# Mutating a Nanobody Against a Flavobacterium Response Regulator

The target is a response regulator from Flavobacterium, or possibly one domain of it: MEILLIDDDQDDVEIFIDALDQVGENFMICSSVDSISALHQLSFSNKLPDVIFLDINMPRMDGYEFIKEVKNIERLKDLDIILISNPPEELVIPKISHYQKVRYLAKPASYDSLKNSLSRLLDQS

The starting nanobody, numbered sequentially along its chain, is: QVQLVESGGALVQPGGSLRLSCAASGFTFNSILMRWYRQAPGKEREWVAGMLVRFGLTSYEDSVKGRFTISRDDARNTVYLQMNSLKPEDTAVYYCNVDQNGNYWGQGTQVTVSS

Co-folded model of the target and the binder:
Amino acid sequence: MEILLIDDDQDDVEIFIDALDQVGENFMICSSVDSISALHQLSFSNKLPDVIFLDINMPRMDGYEFIKEVKNIERLKDLDIILISNPPEELVIPKISHYQKVRYLAKPASYDSLKNSLSRLLDQS
Amino acid sequence: QVQLVESGGALVQPGGSLRLSCAASGFTFNSILMRWYRQAPGKEREWVAGMLVRFGLTSYEDSVKGRFTISRDDARNTVYLQMNSLKPEDTAVYYCNVDQNGNYWGQGTQVTVSS
């Protein structure tokens, strides 16, 4: 399973990679600190990730704008995107509910909760 | 409603230059992924270069890097492919492609580099 993480915070990326390594095996994990660079990479890569984990709060192009751009490109519109951020679900879902294959995870309070949520989202039981 | 017309294909000597044009209509300046492909006789169509038009970000296949440059003219709704230091291996029909809620292709323009 190929996973792309898009988050400008290196500490969050490291925690996330560590949690993923404990949730499953044979994940190929790439990261990007910049949503515009990620969009550029996705647009011209022959190989697409199986799932994108995406932070909302990023400079220049936030996670909502990134989703809008991706869903407007035919070869990218079916990508599976999981937003991960701090706001409670009821504040985010109205902004994304009209997109196909876009889900939200409010950041869990603990590392164990993060692992359990990732296991459920990626069908790792 | 996207329509694409390529032009500029010609016969040229090795080491020469050409500029191809892809004129588009029904095209928006948001989210449009514009790409150049080529197909040589007896081969599969291959990607050459592309642009995220809104951001002006470009990408090139390794064999054309440094020789080919993609650019745009917003006033004419046109994308260009400047091809320098042409080689016989560059001989092909060149197609432009737009990806915006559908894949759209032009009819192609023939480039021939005589050996």
């Amino acid at each position: 399973m190929e996973i792309l993480l898009i988050d400008d915070d290196q500490d969050d990326v490291e925690i996330f990679i560590d949690a993923l390594d404990q949730v499953g095996e044979n994940f190929m994990i790439c990261s990007s600190v910049d949503s515009i660079s990620a969009l550029h990479q996705l647009s011209f890569s022959n190989k697409l990730p199986d799932v994108i984990f995406l932070d909302i709060n990023m400079p220049r192009m936030d996670g909502y704008e990134f989703i809008k751009e991706v869903k407007n490109i035919e070869r990218l519109k079916d990508l599976d995107i999981i937003l991960i951020s701090n706001p409670p679900e009821e504040l985010v879902i109205p902004k994304i509910s009209h997109y196909q294959k876009v889900r939200y995870l409010a950041k869990p309070a603990s590392y164990d909760s993060l692992k359990n949520s990732l296991s459920r989202l990626l069908d790792q039981s | 409603q996207v329509q694409l017309v390529e032009s500029g294909g010609a016969l040229v000597q090795p080491g020469g230059s050409l500029r191809l044009s892809c004129a588009a209509s029904g095209f928006t300046f948001n989210s449009i992924l514009m790409r150049w492909y080529r197909q040589a006789p007896g081969k599969e169509r291959e990607w050459v270069a592309g642009m995220l038009v809104r951001f002006g970000l470009t990408s090139y296949e390794d064999s054309v890097k440094g020789r080919f440059t993609i650019s745009r003219d917003d006033a004419r709704n046109t994308v260009y492919l400047q091809m320098n230091s042409l080689k016989p291996e560059d001989t092909a029909v060149y197609y432009c492609n737009v990806d915006q809620n559908g894949n759209y292709w032009g009819q192609g323009t023939q480039v021939t580099v005589s050996s």

Every structure and every effect on binding described here comes from computation, not from experiment.

## 1. S59D

Is S59D a gain, a loss, or neutral for binding? A predicted gain, so this mutant becomes the parent sequence.

In the binder's CDR2, Asp59 rests against target Phe44 just as serine does, while binder Phe55 picks up contact with target Met61. The new negative charge has no evident partner, so the local contacts leave the gain unexplained.

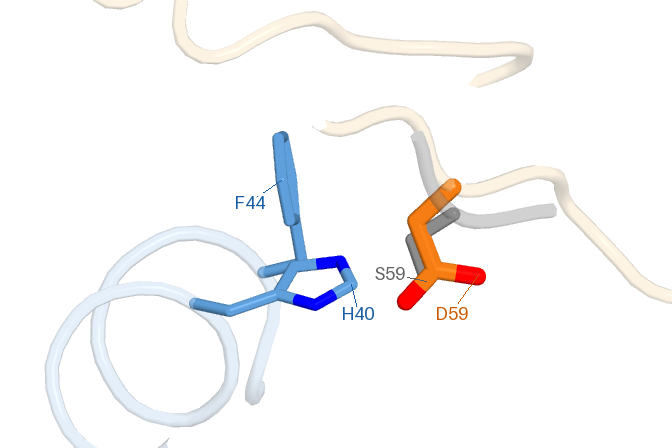
S59D is shown with the old side chain in gray, the new one in orange, and target His40 and Phe44 in blue. These views use one predicted model apiece and draw its polar contacts as dashes; the description keeps to bonds found in a majority of the models.

## 2. N101V

Does N101V hold the target more firmly than the parent sequence does? No, less firmly in the prediction, and it is dropped.

Valine keeps this CDR3 position's backbone hydrogen bond with target Asn72 and adds packing there, while binder Asp99 gains contact with target Arg75. These extra contacts do not explain the loss.

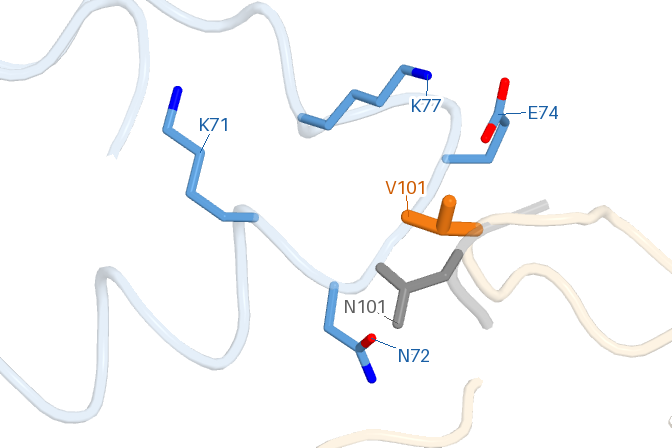
N101V is shown near target Lys71, Asn72, Glu74 and Lys77.

## 3. L52R+G102S

What is your call on L52R+G102S: keep, cut, or indifferent? Keep; predicted binding improves.

In CDR2, Leu52 lies against target Leu39, His40, Ser43 and Phe44. Arginine retains Leu39, reaches target Ile73, and forms a salt bridge with target Glu69 plus a hydrogen bond to its backbone. Its greasy stem and charged tip plausibly suit this mixed surface. Binder Ser102 loses glycine's backbone hydrogen bond to target Glu74, though neither mutation is tested alone.

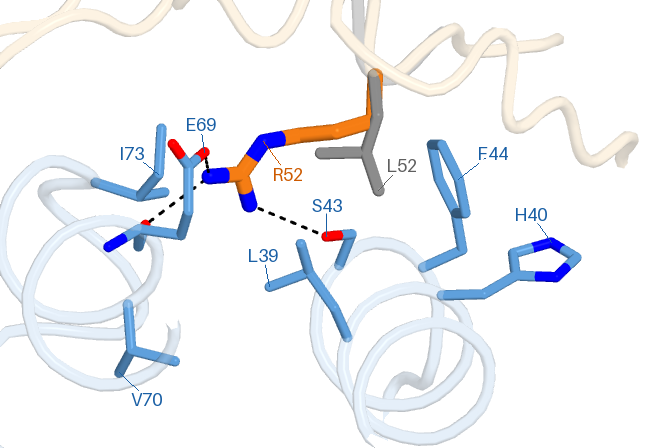
L52R is shown among target Leu39, Phe44, Glu69 and Ile73.

## 4. S31H+D99E

Would we regret ordering S31H+D99E? Probably; predicted binding gets much worse, and the parent sequence stays.

In CDR1, His31 hydrogen-bonds to target Glu69 and Asn72, where serine has no lasting contact. In CDR3, Glu99 adds a hydrogen bond to the backbone of target Arg75 but loses packing on target Glu74. So modest a trade hardly explains so large a drop.

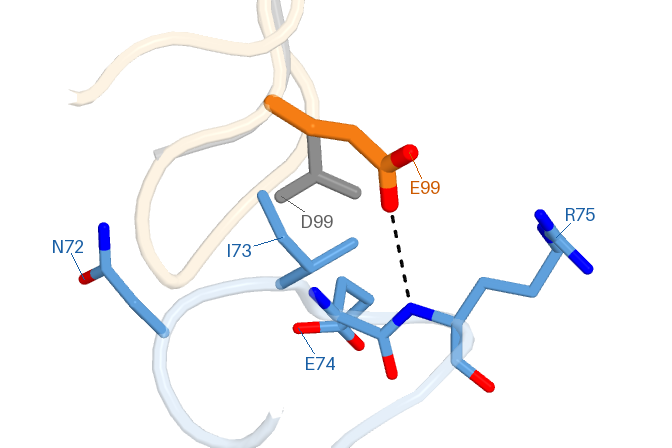
D99E is shown beside target Ile73, Glu74 and Arg75.

## 5. R35K+G50S+R52S+L57I

How would you label R35K+G50S+R52S+L57I: gain, loss, or neutral? A large predicted loss, so we discard it.

The mutant has no reliable placement on the target, leaving only the old contacts to reason from. Binder Arg35 and Gly50 merely graze the target, and Ile57 remains hydrophobic. Ser52 is the natural suspect, since it cannot reproduce arginine's salt bridge with target Glu69.

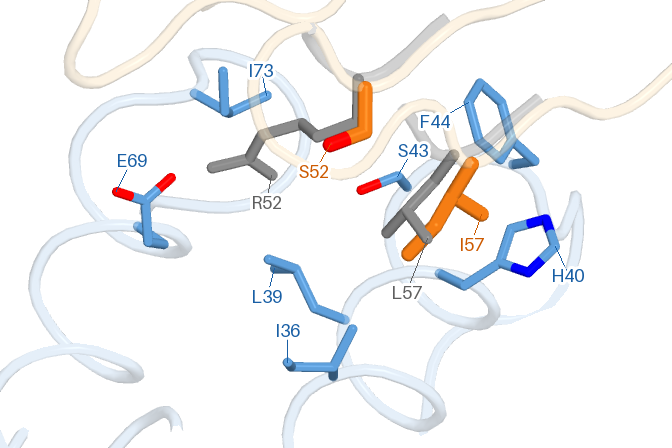
R52S+L57I is laid onto the parent's pose near target Ile36, His40 and Glu69.

## 6. F55I+L57V+D99K

Is the target bound more firmly with F55I+L57V+D99K? No, far less firmly by prediction, and we set it aside.

No dependable complex emerges. Binder Phe55 and Leu57 both cover target Ile36, and smaller side chains may underfill that patch. Binder Lys99 also reverses the charge of a residue that hydrogen-bonds to the backbone of target Glu74.

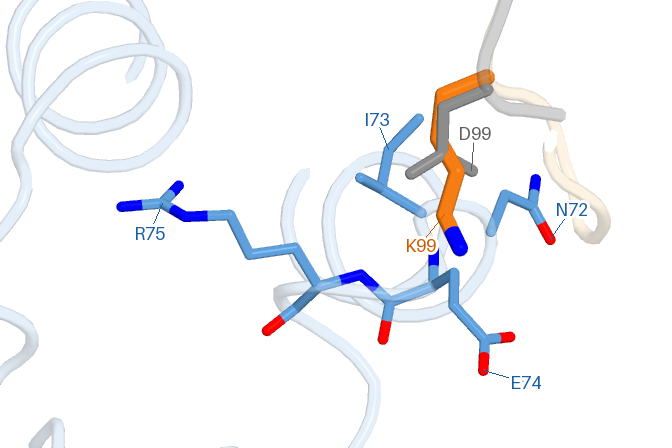
D99K is laid onto the parent's pose beside target Ile73, Glu74 and Arg75.

## 7. L33V+G50F+L57R+S102D

Should we keep L33V+G50F+L57R+S102D, cut it, or shrug? Cut; computed binding worsens sharply.

The binding geometry becomes uncertain. Near target Phe44, binder position 33 shrinks while position 50 gains a bulky ring, which may spoil the fit. Binder Arg57 also brings charge to where leucine meets the nonpolar target Ile36.

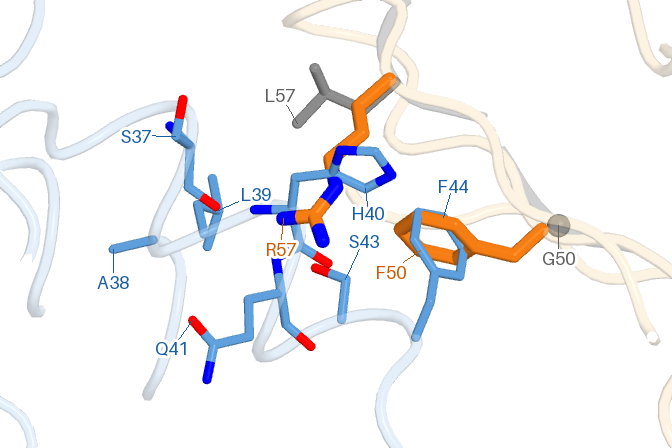
L57R+G50F is laid onto the parent's pose near target His40, Ser43 and Phe44.

## 8. S31H+D99E+N101I

Is S31H+D99E+N101I an order we would regret? Probably; binding is predicted to fall steeply, so it goes no further.

This is the fourth mutant plus isoleucine in place of binder Asn101, which contacts target Asn72. The addition fails to rescue that pair, and without a trustworthy complex the cause stays open.

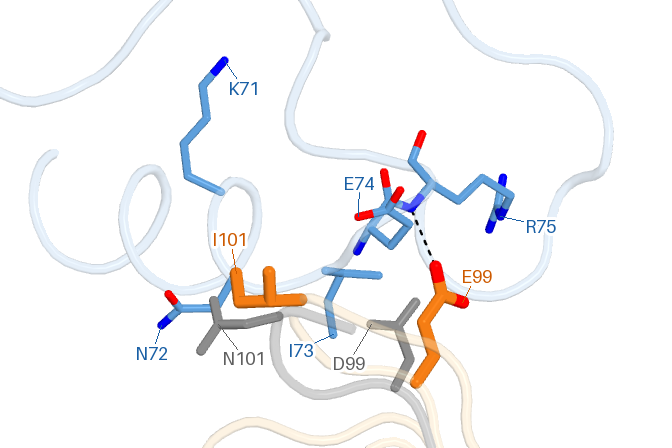
D99E+N101I is shown along target Lys71 through Arg75.

## 9. L33S+L57W+S102Y

Does L33S+L57W+S102Y count as gain, loss, or neutral? A large computed loss, and the parent sequence stands.

The mutant finds no convincing fit. Serine probably gives up the hydrophobic contact of binder Leu33 with target Phe44 and Ile73, while large rings at binder positions 57 and 102 may crowd the interface.

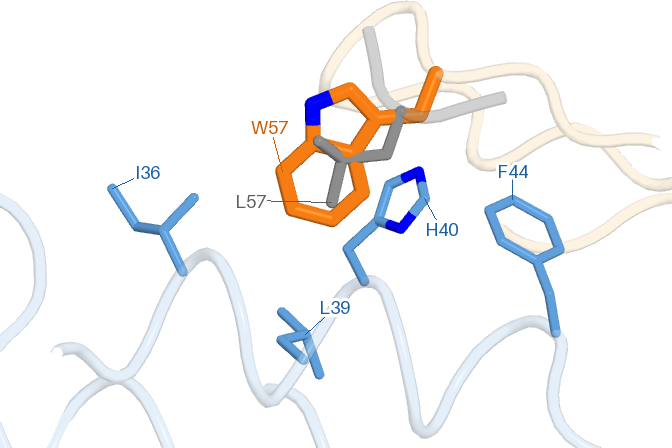
L57W is shown with target Ile36, Leu39, His40 and Phe44.

## 10. R52L+F55G+D99I+N101D

Would R52L+F55G+D99I+N101D grip the target more firmly? No, the predicted grip is far weaker, and we drop it.

Its placement is unresolved, but we can see what is removed: binder Arg52's charge beside target Glu69, binder Phe55's ring on target Ile36, Leu39 and Met61, and binder Asp99's carboxylate near the target backbone. Any of these could matter.

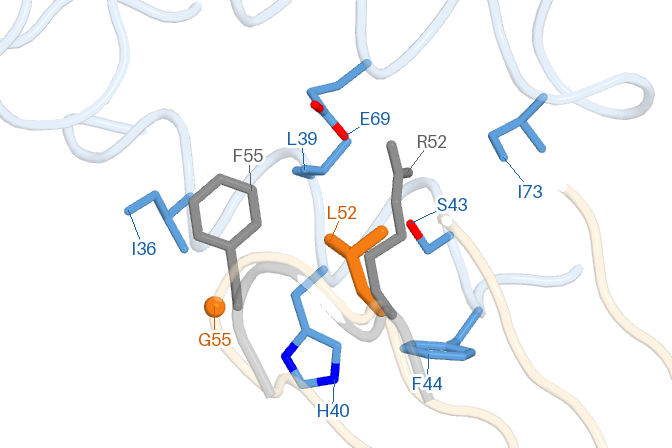
R52L+F55G is laid onto the parent's pose near target Ile36, Leu39 and Glu69.

## 11. R35W+R54N+L57Y

Keep, cut, or indifferent on R35W+R54N+L57Y? Cut; modelled binding is much worse.

In the parent sequence, binder Arg54 forms salt bridges with target Glu65 and Glu69, which neutral asparagine cannot do. The new aromatic residues might also fit poorly, but the complex is too uncertain to tell.

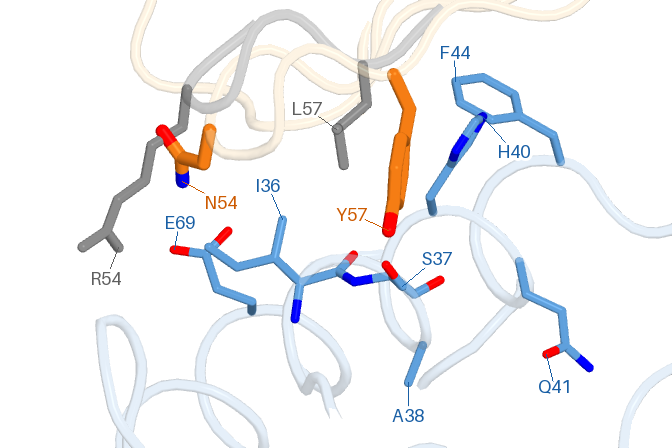
L57Y+R54N is laid onto the parent's pose near target Ile36, His40 and Glu69.

## 12. R52L+F55L+D59S+N101R

Would you be sorry to have ordered R52L+F55L+D59S+N101R? Probably; expected binding drops heavily, and none of it is kept.

Binder positions 52 and 59 revert to their starting residues, Phe55 loses its ring, and arginine arrives near target Asn72. No clear binding mode remains. Since the starting nanobody docks with Leu52 and Ser59, those reversions are unlikely to be the whole story.

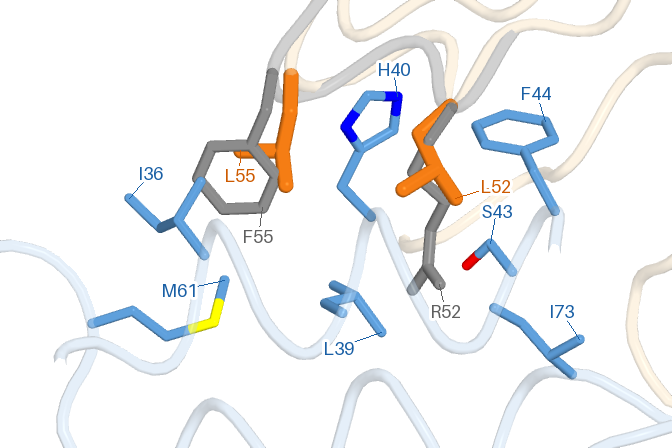
R52L+F55L is shown with target Ile36, Leu39, Met61 and Ile73.

## 13. S31H+L57I+D99E+Q100M

Gain, loss, or neutral for S31H+L57I+D99E+Q100M? A predicted gain, and this becomes the parent sequence.

Binder His31 nestles against target Lys68, Glu69 and Asn72, hydrogen-bonding to Glu69. Binder Ile57 adds target Leu39 to its packing. In CDR3, Glu99 bonds to the backbones of target Glu74 and Arg75, and Met100 pairs backbone to backbone with Glu74. Elsewhere, binder Asp59 gains a hydrogen bond to target His40, while the losses include binder Arg54's salt bridge with target Glu69.

Recall that S31H+D99E alone fares badly. Adding L57I+Q100M reverses that result, perhaps by adjusting how the loops sit, though we cannot divide the credit between them.

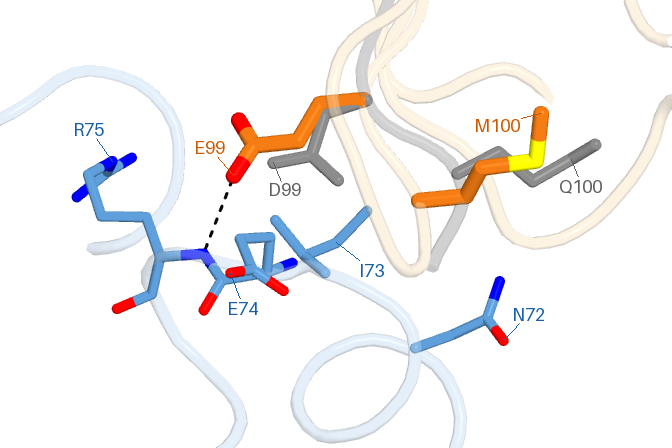
D99E+Q100M is shown along target Asn72 through Arg75.

## 14. N30D+N101I+S102G

Does N30D+N101I+S102G leave the target more firmly bound? Yes, more firmly in the prediction, and all three mutations carry forward.

Where binder Asn101 now only brushes the target, isoleucine makes a backbone hydrogen bond with target Asn72 and leans on Asn72 and Lys77. Binder Gly102 restores the backbone bond to target Glu74, possibly through its flexibility. Binder Asp30 has no stable contact. N101I also appears in the eighth mutant, so any benefit may depend on its neighbors.

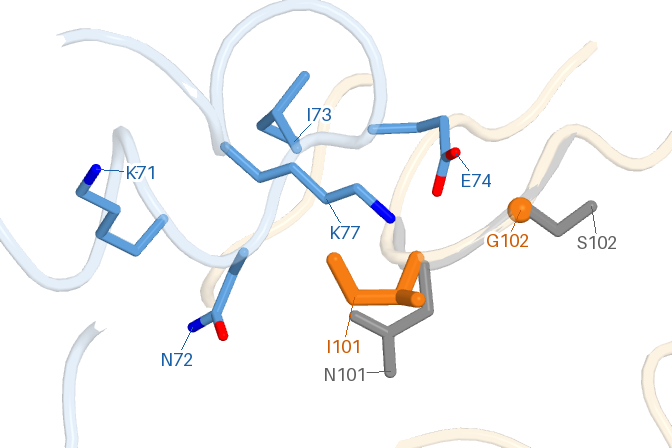
N101I+S102G is shown with target Asn72, Glu74 and Lys77.

## 15. G50R+R52N+R54E+I101F

What is the call on G50R+R52N+R54E+I101F: keep, cut, or indifferent? Cut; predicted binding worsens greatly.

The mutant cannot be placed with confidence. Losing binder Arg52 and making position 54 acidic probably leaves CDR2 poorly matched to target Glu69. Extra bulk at binder positions 50 and 101 may contribute.

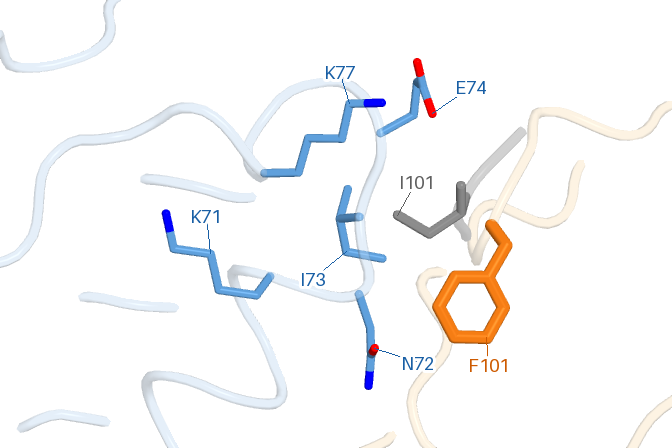
I101F is laid onto the parent's pose near target Asn72, Glu74 and Lys77.

## 16. L33P+D59N+G102D

Might we regret ordering L33P+D59N+G102D? Probably; computed binding is far poorer, so we leave it behind.

With no credible docking, we can only infer. Proline may distort CDR1 where Leu33 meets target Phe44, binder Asn59 removes the charge beside target His40, and binder Asp102 may hinder the backbone bond to target Glu74.

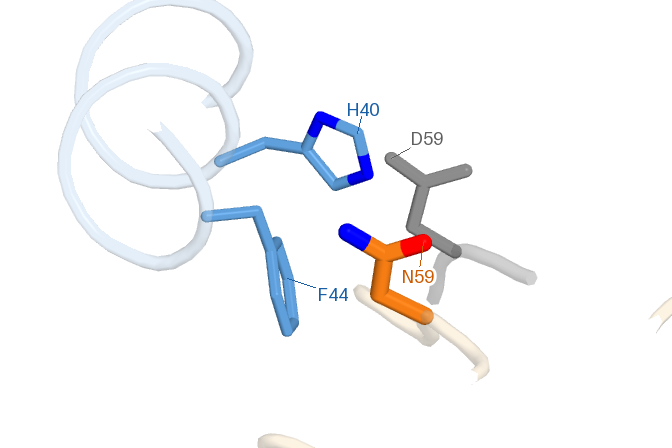
D59N is shown beside target His40 and Phe44.

## 17. D59F+I101N

Which label fits D59F+I101N: gain, loss, or neutral? A large predicted loss, and the parent sequence is unchanged.

The new contacts are uncertain. Phenylalanine's ring cannot replace binder Asp59's hydrogen bond to target His40, and binder Asn101 may surrender isoleucine's packing on target Lys77.

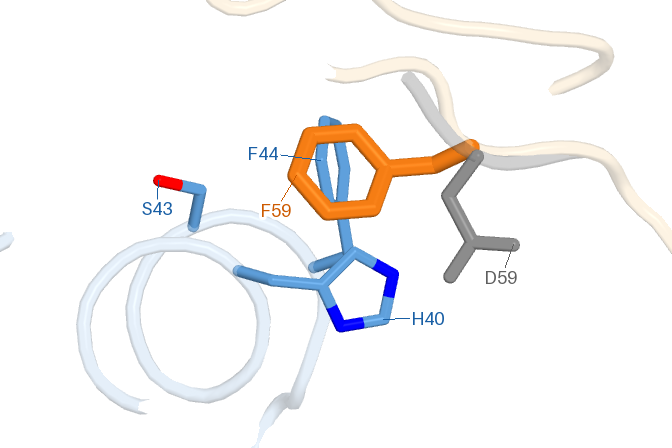
D59F is laid onto the parent's pose near target His40, Ser43 and Phe44.

## 18. L33I+F55I+I57V+M100L

Is the target held more firmly by L33I+F55I+I57V+M100L? No, far less firmly as modelled, and it is not retained.

Every replacement is hydrophobic, yet no well-defined complex results. Shape and size may matter: binder Phe55 spans target Ile36, Met61, Glu65 and Glu69, and binder Ile57 covers target Ile36, Leu39 and His40. Smaller side chains may fall short.

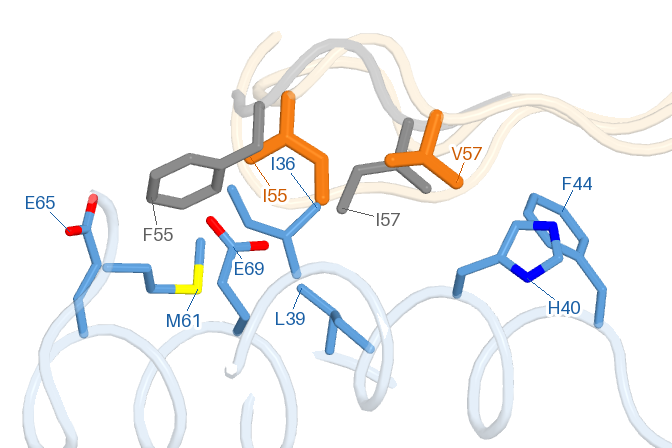
F55I+I57V is shown with target Ile36, Leu39, His40 and Met61.

## What this target wants

The best design carries N30D+S31H+L52R+L57I+S59D+D99E+Q100M+N101I and is predicted to bind far better than the start, through a confidently modelled interface: QVQLVESGGALVQPGGSLRLSCAASGFTFDHILMRWYRQAPGKEREWVAGMRVRFGITDYEDSVKGRFTISRDDARNTVYLQMNSLKPEDTAVYYCNVEMIGNYWGQGTQVTVSS

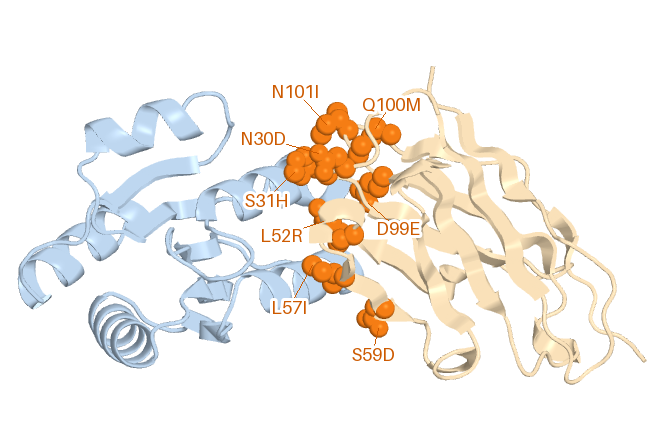
The final complex shows the target in pale blue, the binder in pale orange, and side chains that differ from the start as orange spheres.

The predictions favor Arg52 and His31 on the binder as partners for target Glu69. They favor hydrophobic cover nearby, with aromatic Phe55 and branched Ile57 over target Ile36, and Leu33 and framework Trp47 against target Phe44. Binder Asp59 supplies a small acidic partner for target His40.

In CDR3, the favored run of acidic Glu99, nonpolar Met100 and Ile101, and flexible Gly102 follows target Asn72 through Arg75, using hydrogen bonds that involve the backbone.

The predictions disfavor mutants that remove binder Arg52, shrink Phe55, replace Leu33 or Gly50, or put aromatic or charged residues at position 57. Each of those changes comes bundled with others, so these are warnings about combinations, and a mutation that fares badly in one setting may belong to a gain in another.